# Nanobody mutations against a Planctomycetota ferritin/DPS domain protein

The target is a ferritin/DPS protein domain-containing protein from Planctomycetota.

Target sequence: MEDVCELLNDLLVIENRSLPMYLASARPWSGPEGAAAQAELSKIAVDQRRIVDILGGLIVSRGGMVDMGEFPMEFTDLHDLSVSFVLPQIIRRQRSDIVNIQRIAEQLSSDVACRSIAEEALGSAKGHLELLEELASARTVA

Starting nanobody, numbered sequentially rather than by an antibody scheme: QVQLQESGGGLVQPGGSLRLSCAASGTTSLSPEMGWYRQAPGKERELVASIYRSGIADYAESVEGRFTISRDNVKNTLYLQMNSLKPEDTAMYYCRDLFRGSWGQGTQVTVSS

Computed backbone of the complex, before any changes:
Amino acid sequence: MEDVCELLNDLLVIENRSLPMYLASARPWSGPEGAAAQAELSKIAVDQRRIVDILGGLIVSRGGMVDMGEFPMEFTDLHDLSVSFVLPQIIRRQRSDIVNIQRIAEQLSSDVACRSIAEEALGSAKGHLELLEELASARTVA
Amino acid sequence: QVQLQESGGGLVQPGGSLRLSCAASGTTSLSPEMGWYRQAPGKERELVASIYRSGIADYAESVEGRFTISRDNVKNTLYLQMNSLKPEDTAMYYCRDLFRGSWGQGTQVTVSS
Repeated sequence: MEDVCELLNDLLVIENRSLPMYLASARPWSGPEGAAAQAELSKIAVDQRRIVDILGGLIVSRGGMVDMGEFPMEFTDLHDLSVSFVLPQIIRRQRSDIVNIQRIAEQLSSDVACRSIAEEALGSAKGHLELLEELASARTVA
Repeated sequence: QVQLQESGGGLVQPGGSLRLSCAASGTTSLSPEMGWYRQAPGKERELVASIYRSGIADYAESVEGRFTISRDNVKNTLYLQMNSLKPEDTAMYYCRDLFRGSWGQGTQVTVSS
């Protein structure tokens, strides 16, 4: 039997402990060459934090306990790496996250509000992927 | 410190089945995302499947439909049911705690006629 709150907490962890959330906070690229990438990751993180807030409210309203998670340890390995090296890894992780978000949304069929936020998260993640791919393409031209 | 110990590997004929287990110690709970990886001789280590606490799982294209990842959050144990095994599934299989970055030592799976 699937637990709506377990699904919502998995979605919350995906959003709250994503690479964009980590990199927006950690700011591994000091200086101008990373500024554009840093700015775009910050915009993605704002979107993800909004969804996290909504998920937290939904979990509590359904009688669950919010589990914010922790960032994966491997993200700390990215601190001294260039933007051009890290961007493909962000994109790869984003594609995986999209698959998982889609599957969570599909399993929330009986709860309209929870399904709706999961579908919003899915659409947002797809838009973020396009932005990241555009960013990566622009850097290889430069 | 999390310690991961795989078991259940072995030699099996094509078309056969195996069930791998990974027991975690040094933690009160498995991390939100756990996974199985494999590495064949001379090849890169690749993700086979991953799973979240709720049971939401993702699979490599090469194993989808044949392998099933599962987890027991009470026993802190991760499983991989491997059906319809093929010679190309021959590899060392590793359990990984994707959030903590821990790896098991691996268990060998060999599929040969």

Every structure and binding outcome here is a computational prediction, and none comes from an assay.

## The CDR2 and CDR3 loops

Round 1 puts valine in place of Tyr52 and isoleucine in place of Arg53, both in the binder's CDR2, and the prediction is a far worse binder. In the starting design, which is the initial baseline, Tyr52 rests against the target's Asp10 and Ile14, while Arg53 forms a salt bridge with its Asp67. The variant cannot be placed reliably on the target. Valine lacks the ring's reach and isoleucine has no charge, so either mutation could be responsible. The baseline stays.

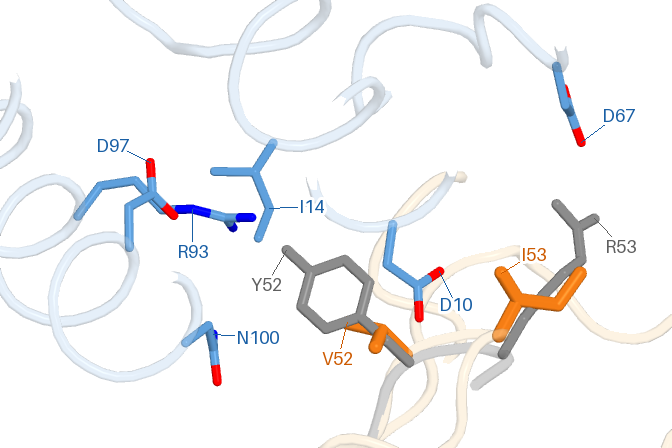
Valine in place of Tyr52 and isoleucine in place of Arg53, overlaid on the earlier pose near Asp10, Ile14 and Asp67, with old side chains gray, new ones orange and target residues blue. Throughout, dashed lines are the polar contacts of just the one model drawn; the text counts only contacts that most of the models share.

Round 2 moves to CDR3, where phenylalanine in place of Arg96, with methionine in place of Leu98, appears roughly neutral in the computed comparison. Arg96 has a salt bridge with the target's Glu74, whereas phenylalanine finds no consistent partner. Methionine only grazes the target's Pro72, as leucine does. The salt bridge seems dispensable, at least in this pairing, and the baseline is unchanged.

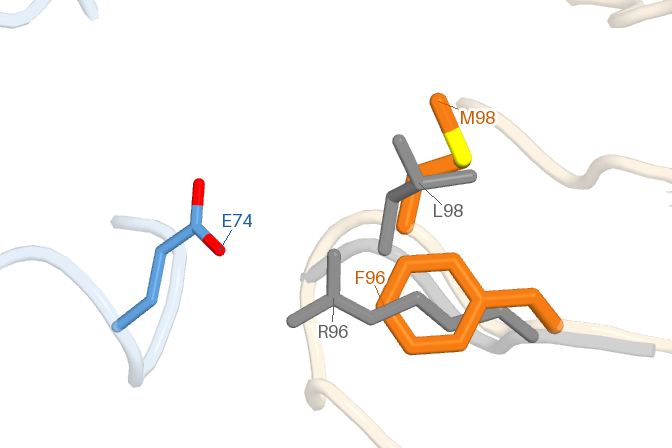
Phenylalanine in place of Arg96 and methionine in place of Leu98, shown with the target's Glu74.

In round 3, leucine in place of Gly101 in CDR3 is predicted to weaken binding greatly. The glycine only brushes the target's Met73, yet with leucine there is no dependable binding pose. So faint a contact does not explain the loss. Glycine may be needed for its small size or for backbone angles that other residues adopt poorly, and it stays.

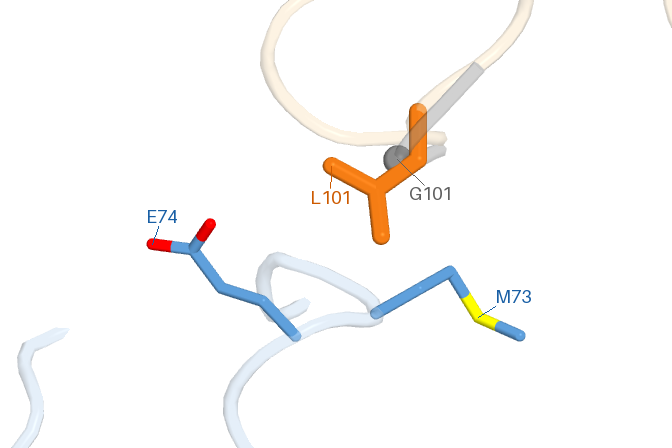
Leucine in place of Gly101, near the target's Met73 and Glu74.

The round 4 variant, with glutamate in place of Phe99 in CDR3, shows improved predicted binding. Phenylalanine lies against the target's Val13, Glu70 and Pro72, and its main chain bonds to that of Met73. Glutamate concentrates on Glu70, resting against it and hydrogen bonding to its backbone. A polar side chain may suit this loop's exposed backbone better than a ring does, although the contacts only partly explain why an acid is favored beside another acid. Glu99 joins the baseline.

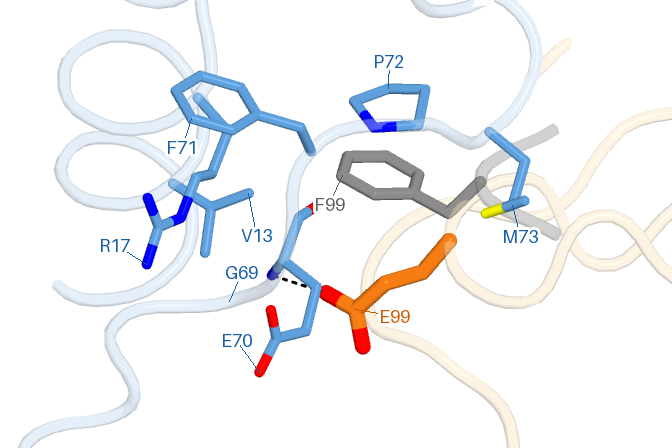
Glutamate in place of Phe99, with the target's Val13, Glu70, Pro72 and Met73.

## CDR1, CDR2 and the target's helices

Round 5 combines methionine in place of Ile56 with glutamine in place of Ala57, and by the model's reckoning this CDR2 variant is a much weaker binder than the baseline. Ile56 nestles among the target's helical residues Leu7, Asn100, Arg103 and Ile104, and the backbone of Ala57 hydrogen bonds to Arg103. The variant has no trustworthy pose. Longer, more flexible side chains may fit this spot poorly, but the blame cannot be divided between them. Neither is kept.

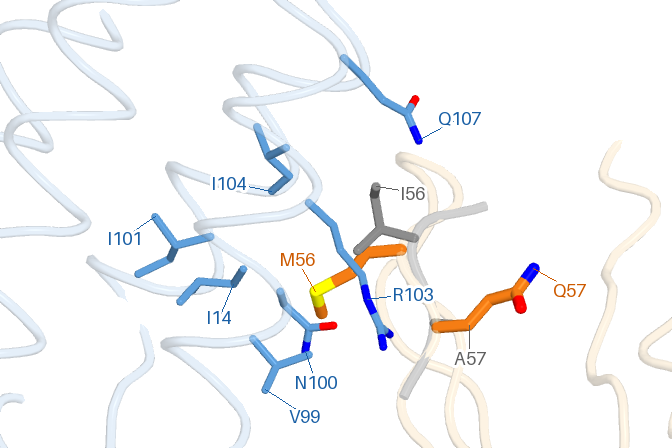
Methionine in place of Ile56 and glutamine in place of Ala57, overlaid on the earlier pose near the target's Asn100, Arg103 and Ile104.

Introduced into the baseline in round 6, tyrosine in place of Asp58 in CDR2 produces a gain in predicted binding. Aspartate hydrogen bonds to the target's Ser96, touches its Val99 and forms a salt bridge with its Arg103. Tyrosine gives up the polar links and lies against Ser96 and Val99. Covering this patch of helix with a broad ring is plausibly worth more than a charge pair, since charged groups pay a price for shedding water. Tyr58 is carried forward with Glu99.

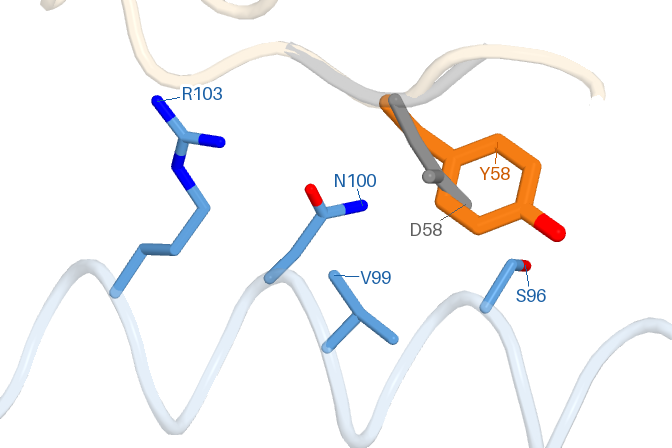
Tyrosine in place of Asp58, beside the target's Ser96, Val99 and Arg103.

Round 7 puts arginine in place of Pro32 in CDR1 and asparagine in place of Tyr52 in CDR2, giving what is predicted to be a far worse binder. Position 32 trades contact with the target's Val13 for a salt bridge with Asp67, and position 52 trades its fit against Asp10 and Ile14 for a hydrogen bond to Asp10.

The whole nanobody shifts. Its Tyr37 and Leu47 reach the target's Glu74, and its Ala57 backbone bonds to Asn100. Meanwhile the binder's Glu33 and Arg53 lose their salt bridges with Arg93 and Asp67, and its Ser54 leaves Glu6. The new contacts apparently do not repay the disruption, and both mutations are dropped.

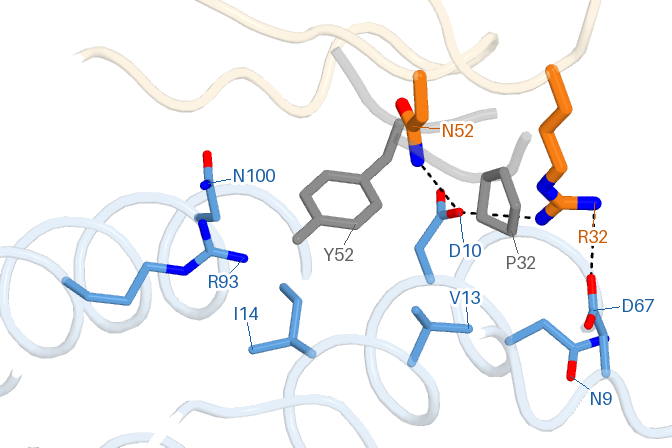
Arginine in place of Pro32 and asparagine in place of Tyr52, with the target's Asp10, Val13, Ile14 and Asp67.

In round 8, glycine in place of Ser54 in CDR2 appears, by computation, to compromise binding severely. Serine sits against the target's Glu6 and Leu7 and hydrogen bonds to Asp10 through both its backbone and its hydroxyl. Glycine keeps only the backbone bond. The binder's Gly55 and Ile56 add backbone bonds to Asp10, and Tyr52 reaches Val13, but these seem a poor substitute for a small side chain that both fills space and donates a hydrogen bond. Ser54 stays.

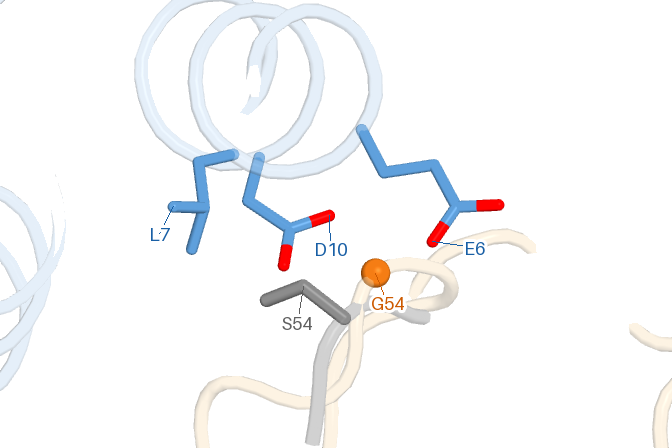
Glycine in place of Ser54, beside the target's Glu6, Leu7 and Asp10.

In round 9, valine in place of Tyr52, this time alone, sharply weakens predicted binding. The ring's contact with the target's Asp10 and Ile14 is removed, and no convincing pose remains. This mutation could therefore account for round 1 without any help from position 53. Hydrophobic character alone seems insufficient at position 52, and the tyrosine is retained.

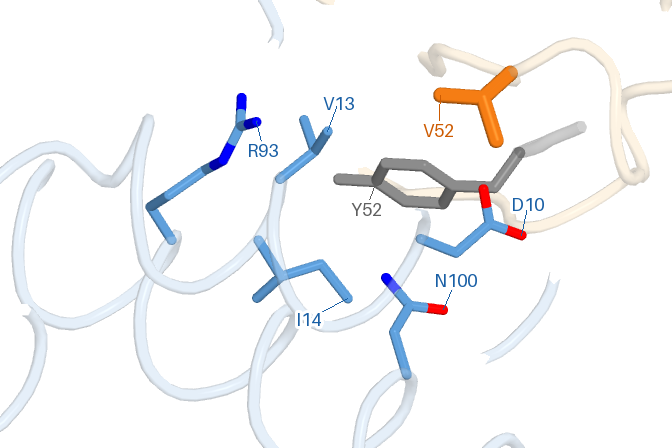
Valine in place of Tyr52, near the target's Asp10, Val13, Ile14 and Arg93.

## The target's Pro72 to Glu74 stretch and the CDR2 turn

The round 10 variant carries tyrosine in place of Arg96 and proline in place of Leu98, both in CDR3, and shows improved binding in the model. Where arginine makes a salt bridge with the target's Glu74, tyrosine both hydrogen bonds to it and lies against it. Leucine only skims the target's Pro72, Met73 and Arg93, whereas proline settles onto Pro72. Proline also takes over a main-chain hydrogen bond with Met73 that the binder's Glu99 makes in the model of the baseline.

Tyrosine offers a hydroxyl that the phenylalanine of round 2 lacks, and proline may stiffen the loop in a useful shape. Neither is tested alone, so the credit belongs to the pair, and both enter the baseline.

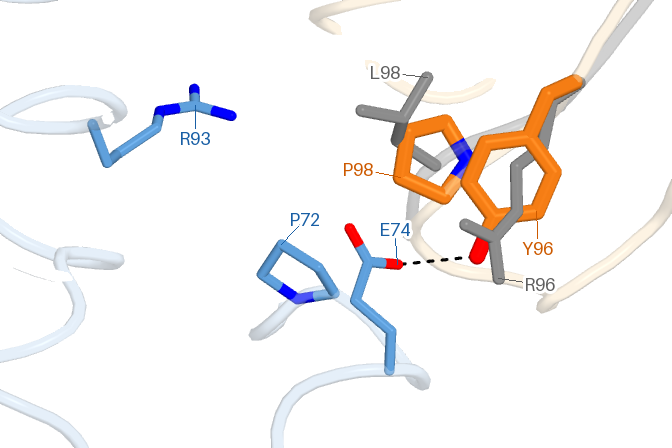
Tyrosine in place of Arg96 and proline in place of Leu98, with the target's Pro72, Glu74 and Arg93.

Round 11 pairs leucine in place of Ser54 with methionine in place of Ile56, and the model rates this CDR2 variant far below the baseline. Serine's hold on the target's Glu6, Leu7 and Asp10 and isoleucine's seat among Leu7, Asn100, Arg103, Ile104 and Gln107 give way to an uncertain pose. Leucine is bulkier than serine and has no hydroxyl for Asp10, while methionine also features in the loss of round 5. Either may be at fault, and the baseline stands.

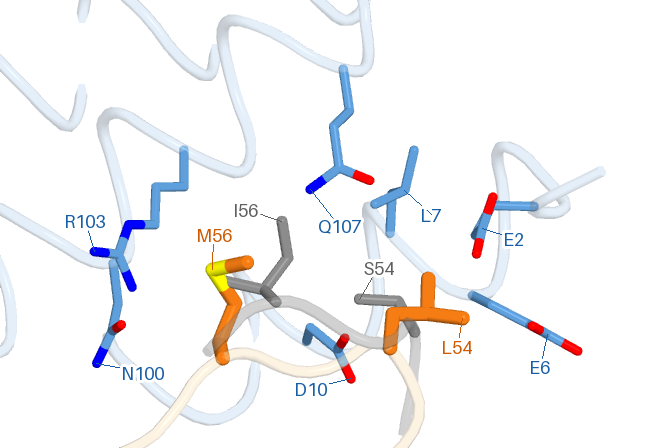
Leucine in place of Ser54 and methionine in place of Ile56, near the target's Glu6, Leu7, Asp10 and Arg103.

Introduced alone in round 12, arginine in place of Ile56 produces a large loss in computed binding. Isoleucine occupies the space between the target's Leu7 and its helix running from Asn100 to Gln107, but the arginine variant finds no reliable placement. A long, positive side chain probably suits neither the greasy Leu7 and Ile104 nor the like-charged Arg103. The mutation is discarded.

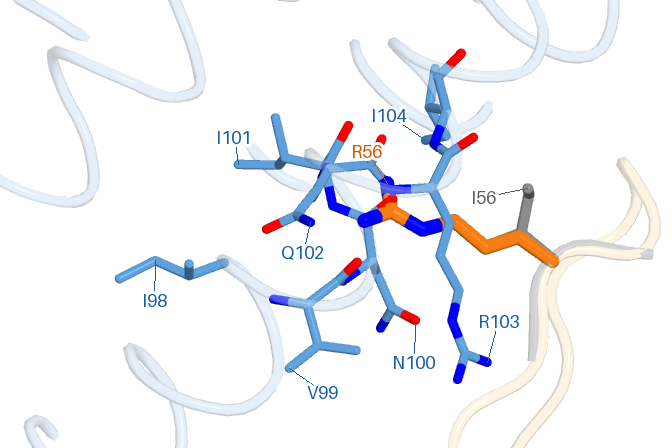
Arginine in place of Ile56, overlaid on the earlier pose near the target's Asn100, Arg103 and Ile104.

Round 13 puts glycine in place of the binder's Arg100 in CDR3, and the expected result is a far worse binder. Arginine makes only glancing contact with the target's Met73, and glycine makes no lasting contact, yet the pose moves. The binder's Pro32 meets the target's Asp67, and its Tyr37 and Leu47 meet Glu74. Its Ser54 and Ile56 leave Leu7, and Tyr52 loses a hydrogen bond it has by now formed with Arg93. The local contacts do not explain this, though glycine might loosen the loop. Arg100 stays.

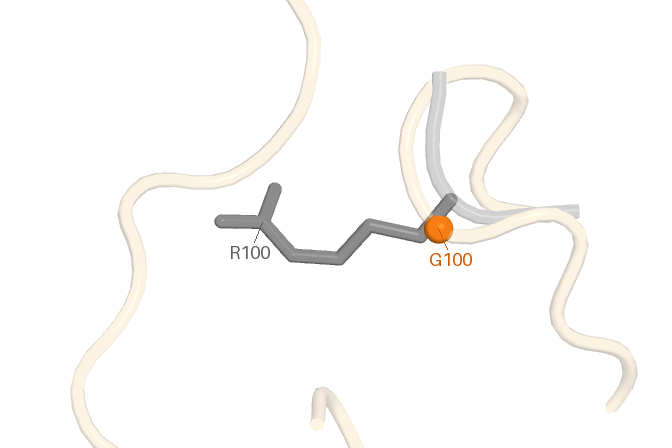
Glycine in place of Arg100, with the old binder overlaid on the new pose and no target residue near enough to be drawn.

## Binder side chains facing Asp10 and Arg103

In round 14, leucine in place of Ile56 in CDR2 appears in the calculations to damage binding badly. Leucine still touches the target's Asn100, Arg103 and Ile104 but misses Leu7 and Gln107. Elsewhere, the binder's Tyr52 loses its bond to Arg93, Tyr58 comes away from Ser96, and framework residue Glu64 loses its salt bridge with Arg103. Leucine and isoleucine are isomers, so the site seems to select for shape, with isoleucine's branch near the backbone helping to seat the loop. The baseline keeps Ile56.

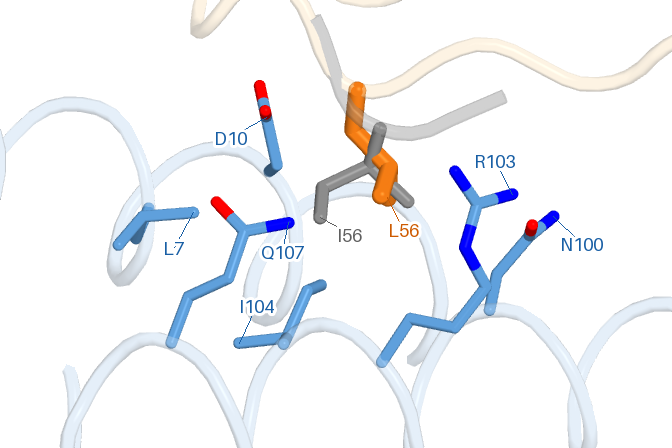
Leucine in place of Ile56, among the target's Leu7, Asn100, Arg103, Ile104 and Gln107.

In round 15, glycine in place of Tyr52 in CDR2 greatly weakens modelled binding. It removes both the ring that rests on the target's Asp10 and Ile14 and the hydroxyl that bonds to Arg93, leaving no credible pose. As with valine, a smaller residue seems unable to span this surface. The baseline is unchanged.

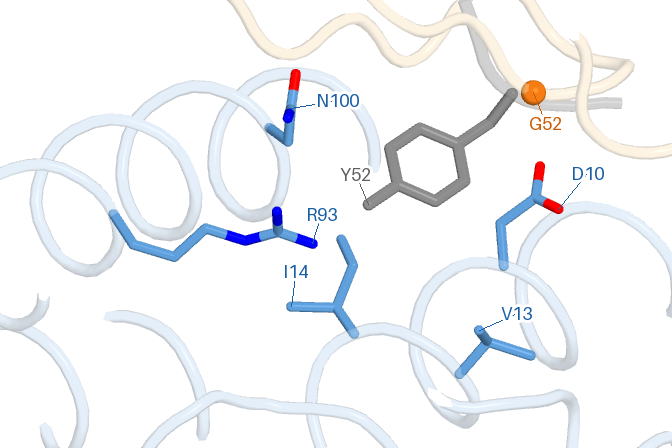
Glycine in place of Tyr52, near the target's Asp10, Ile14 and Arg93.

The round 16 variant, with tyrosine in place of Ile56 and tryptophan in place of Tyr58, shows much reduced predicted binding. The original CDR2 residues cover the target's Leu7 and its helix from Ser96 to Gln107, but with the larger rings the pose becomes unreliable. Crowding is a plausible cause. Because position 56 is sensitive even to leucine, this says little about tryptophan at 58. Neither mutation is kept.

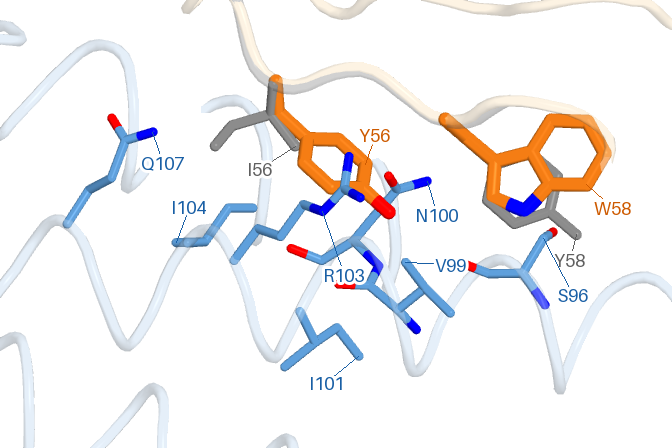
Tyrosine in place of Ile56 and tryptophan in place of Tyr58, overlaid on the earlier pose near the target's Ser96, Val99, Arg103 and Ile104.

Round 17 puts proline in place of Tyr58 in CDR2, which the model reckons a much weaker binder than the baseline. Proline touches the target's Asn100 instead of covering Ser96 and Val99. The binder's Glu33 and Tyr52 both lose their links to Arg93, and Ile56 loses touch with Asn100. Removing the aromatic ring while constraining the backbone probably unsettles the neighboring contacts. Tyr58 stays.

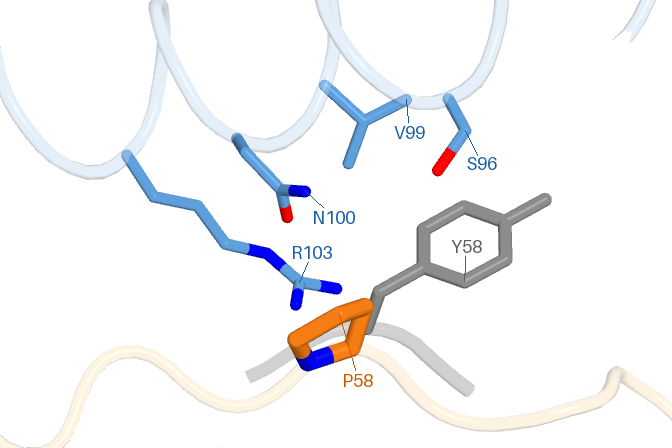
Proline in place of Tyr58, beside the target's Ser96, Val99, Asn100 and Arg103.

## The whole interface

The best design is the baseline set in round 10, carrying Tyr58, Tyr96, Pro98 and Glu99. It is predicted to bind far better than the starting nanobody, and its interface is modelled with confidence.

Final sequence: QVQLQESGGGLVQPGGSLRLSCAASGTTSLSPEMGWYRQAPGKERELVASIYRSGIAYYAESVEGRFTISRDNVKNTLYLQMNSLKPEDTAMYYCYDPERGSWGQGTQVTVSS

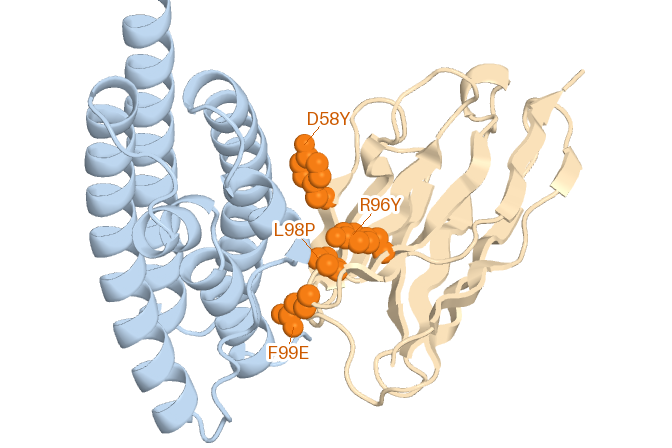
The whole final complex, with the target pale blue, the binder pale orange and the side chains that differ from the start as orange spheres.

## What this target wants from a binder

Against the target's helices, the predictions favor a closely fitted CDR2. Position 52 calls for tyrosine, whose ring lies on Asp10 and Ile14 and whose hydroxyl reaches Arg93. Position 54 calls for serine, a small hydrogen bond donor for Asp10, and position 56 for the particular shape of isoleucine between Leu7 and Ile104. At position 58, tyrosine over Ser96 and Val99 is preferred to aspartate or proline. Around these, the binder's Pro32 rests on Val13, its Glu33 pairs with Arg93, and its Ala57 backbone and Glu64 engage Arg103.

Along the target's stretch from Glu70 to Glu74, the predictions favor a CDR3 that combines close fit with hydrogen bonds. Glu99 meets the backbone of Glu70, while Tyr96 and Pro98, supported only as a pair, engage Glu74, Pro72 and the backbone of Met73.

The predictions argue against shrinking the binder's Tyr52, removing or enlarging the side chain of Ser54, or replacing Ile56 even with a close relative. They also favor leaving the binder's Arg100 and Gly101 alone, despite how little these touch the target. Salt bridges at positions 58 and 96 can be given up, but new contacts that come with displacing CDR2 are a poor trade in these models.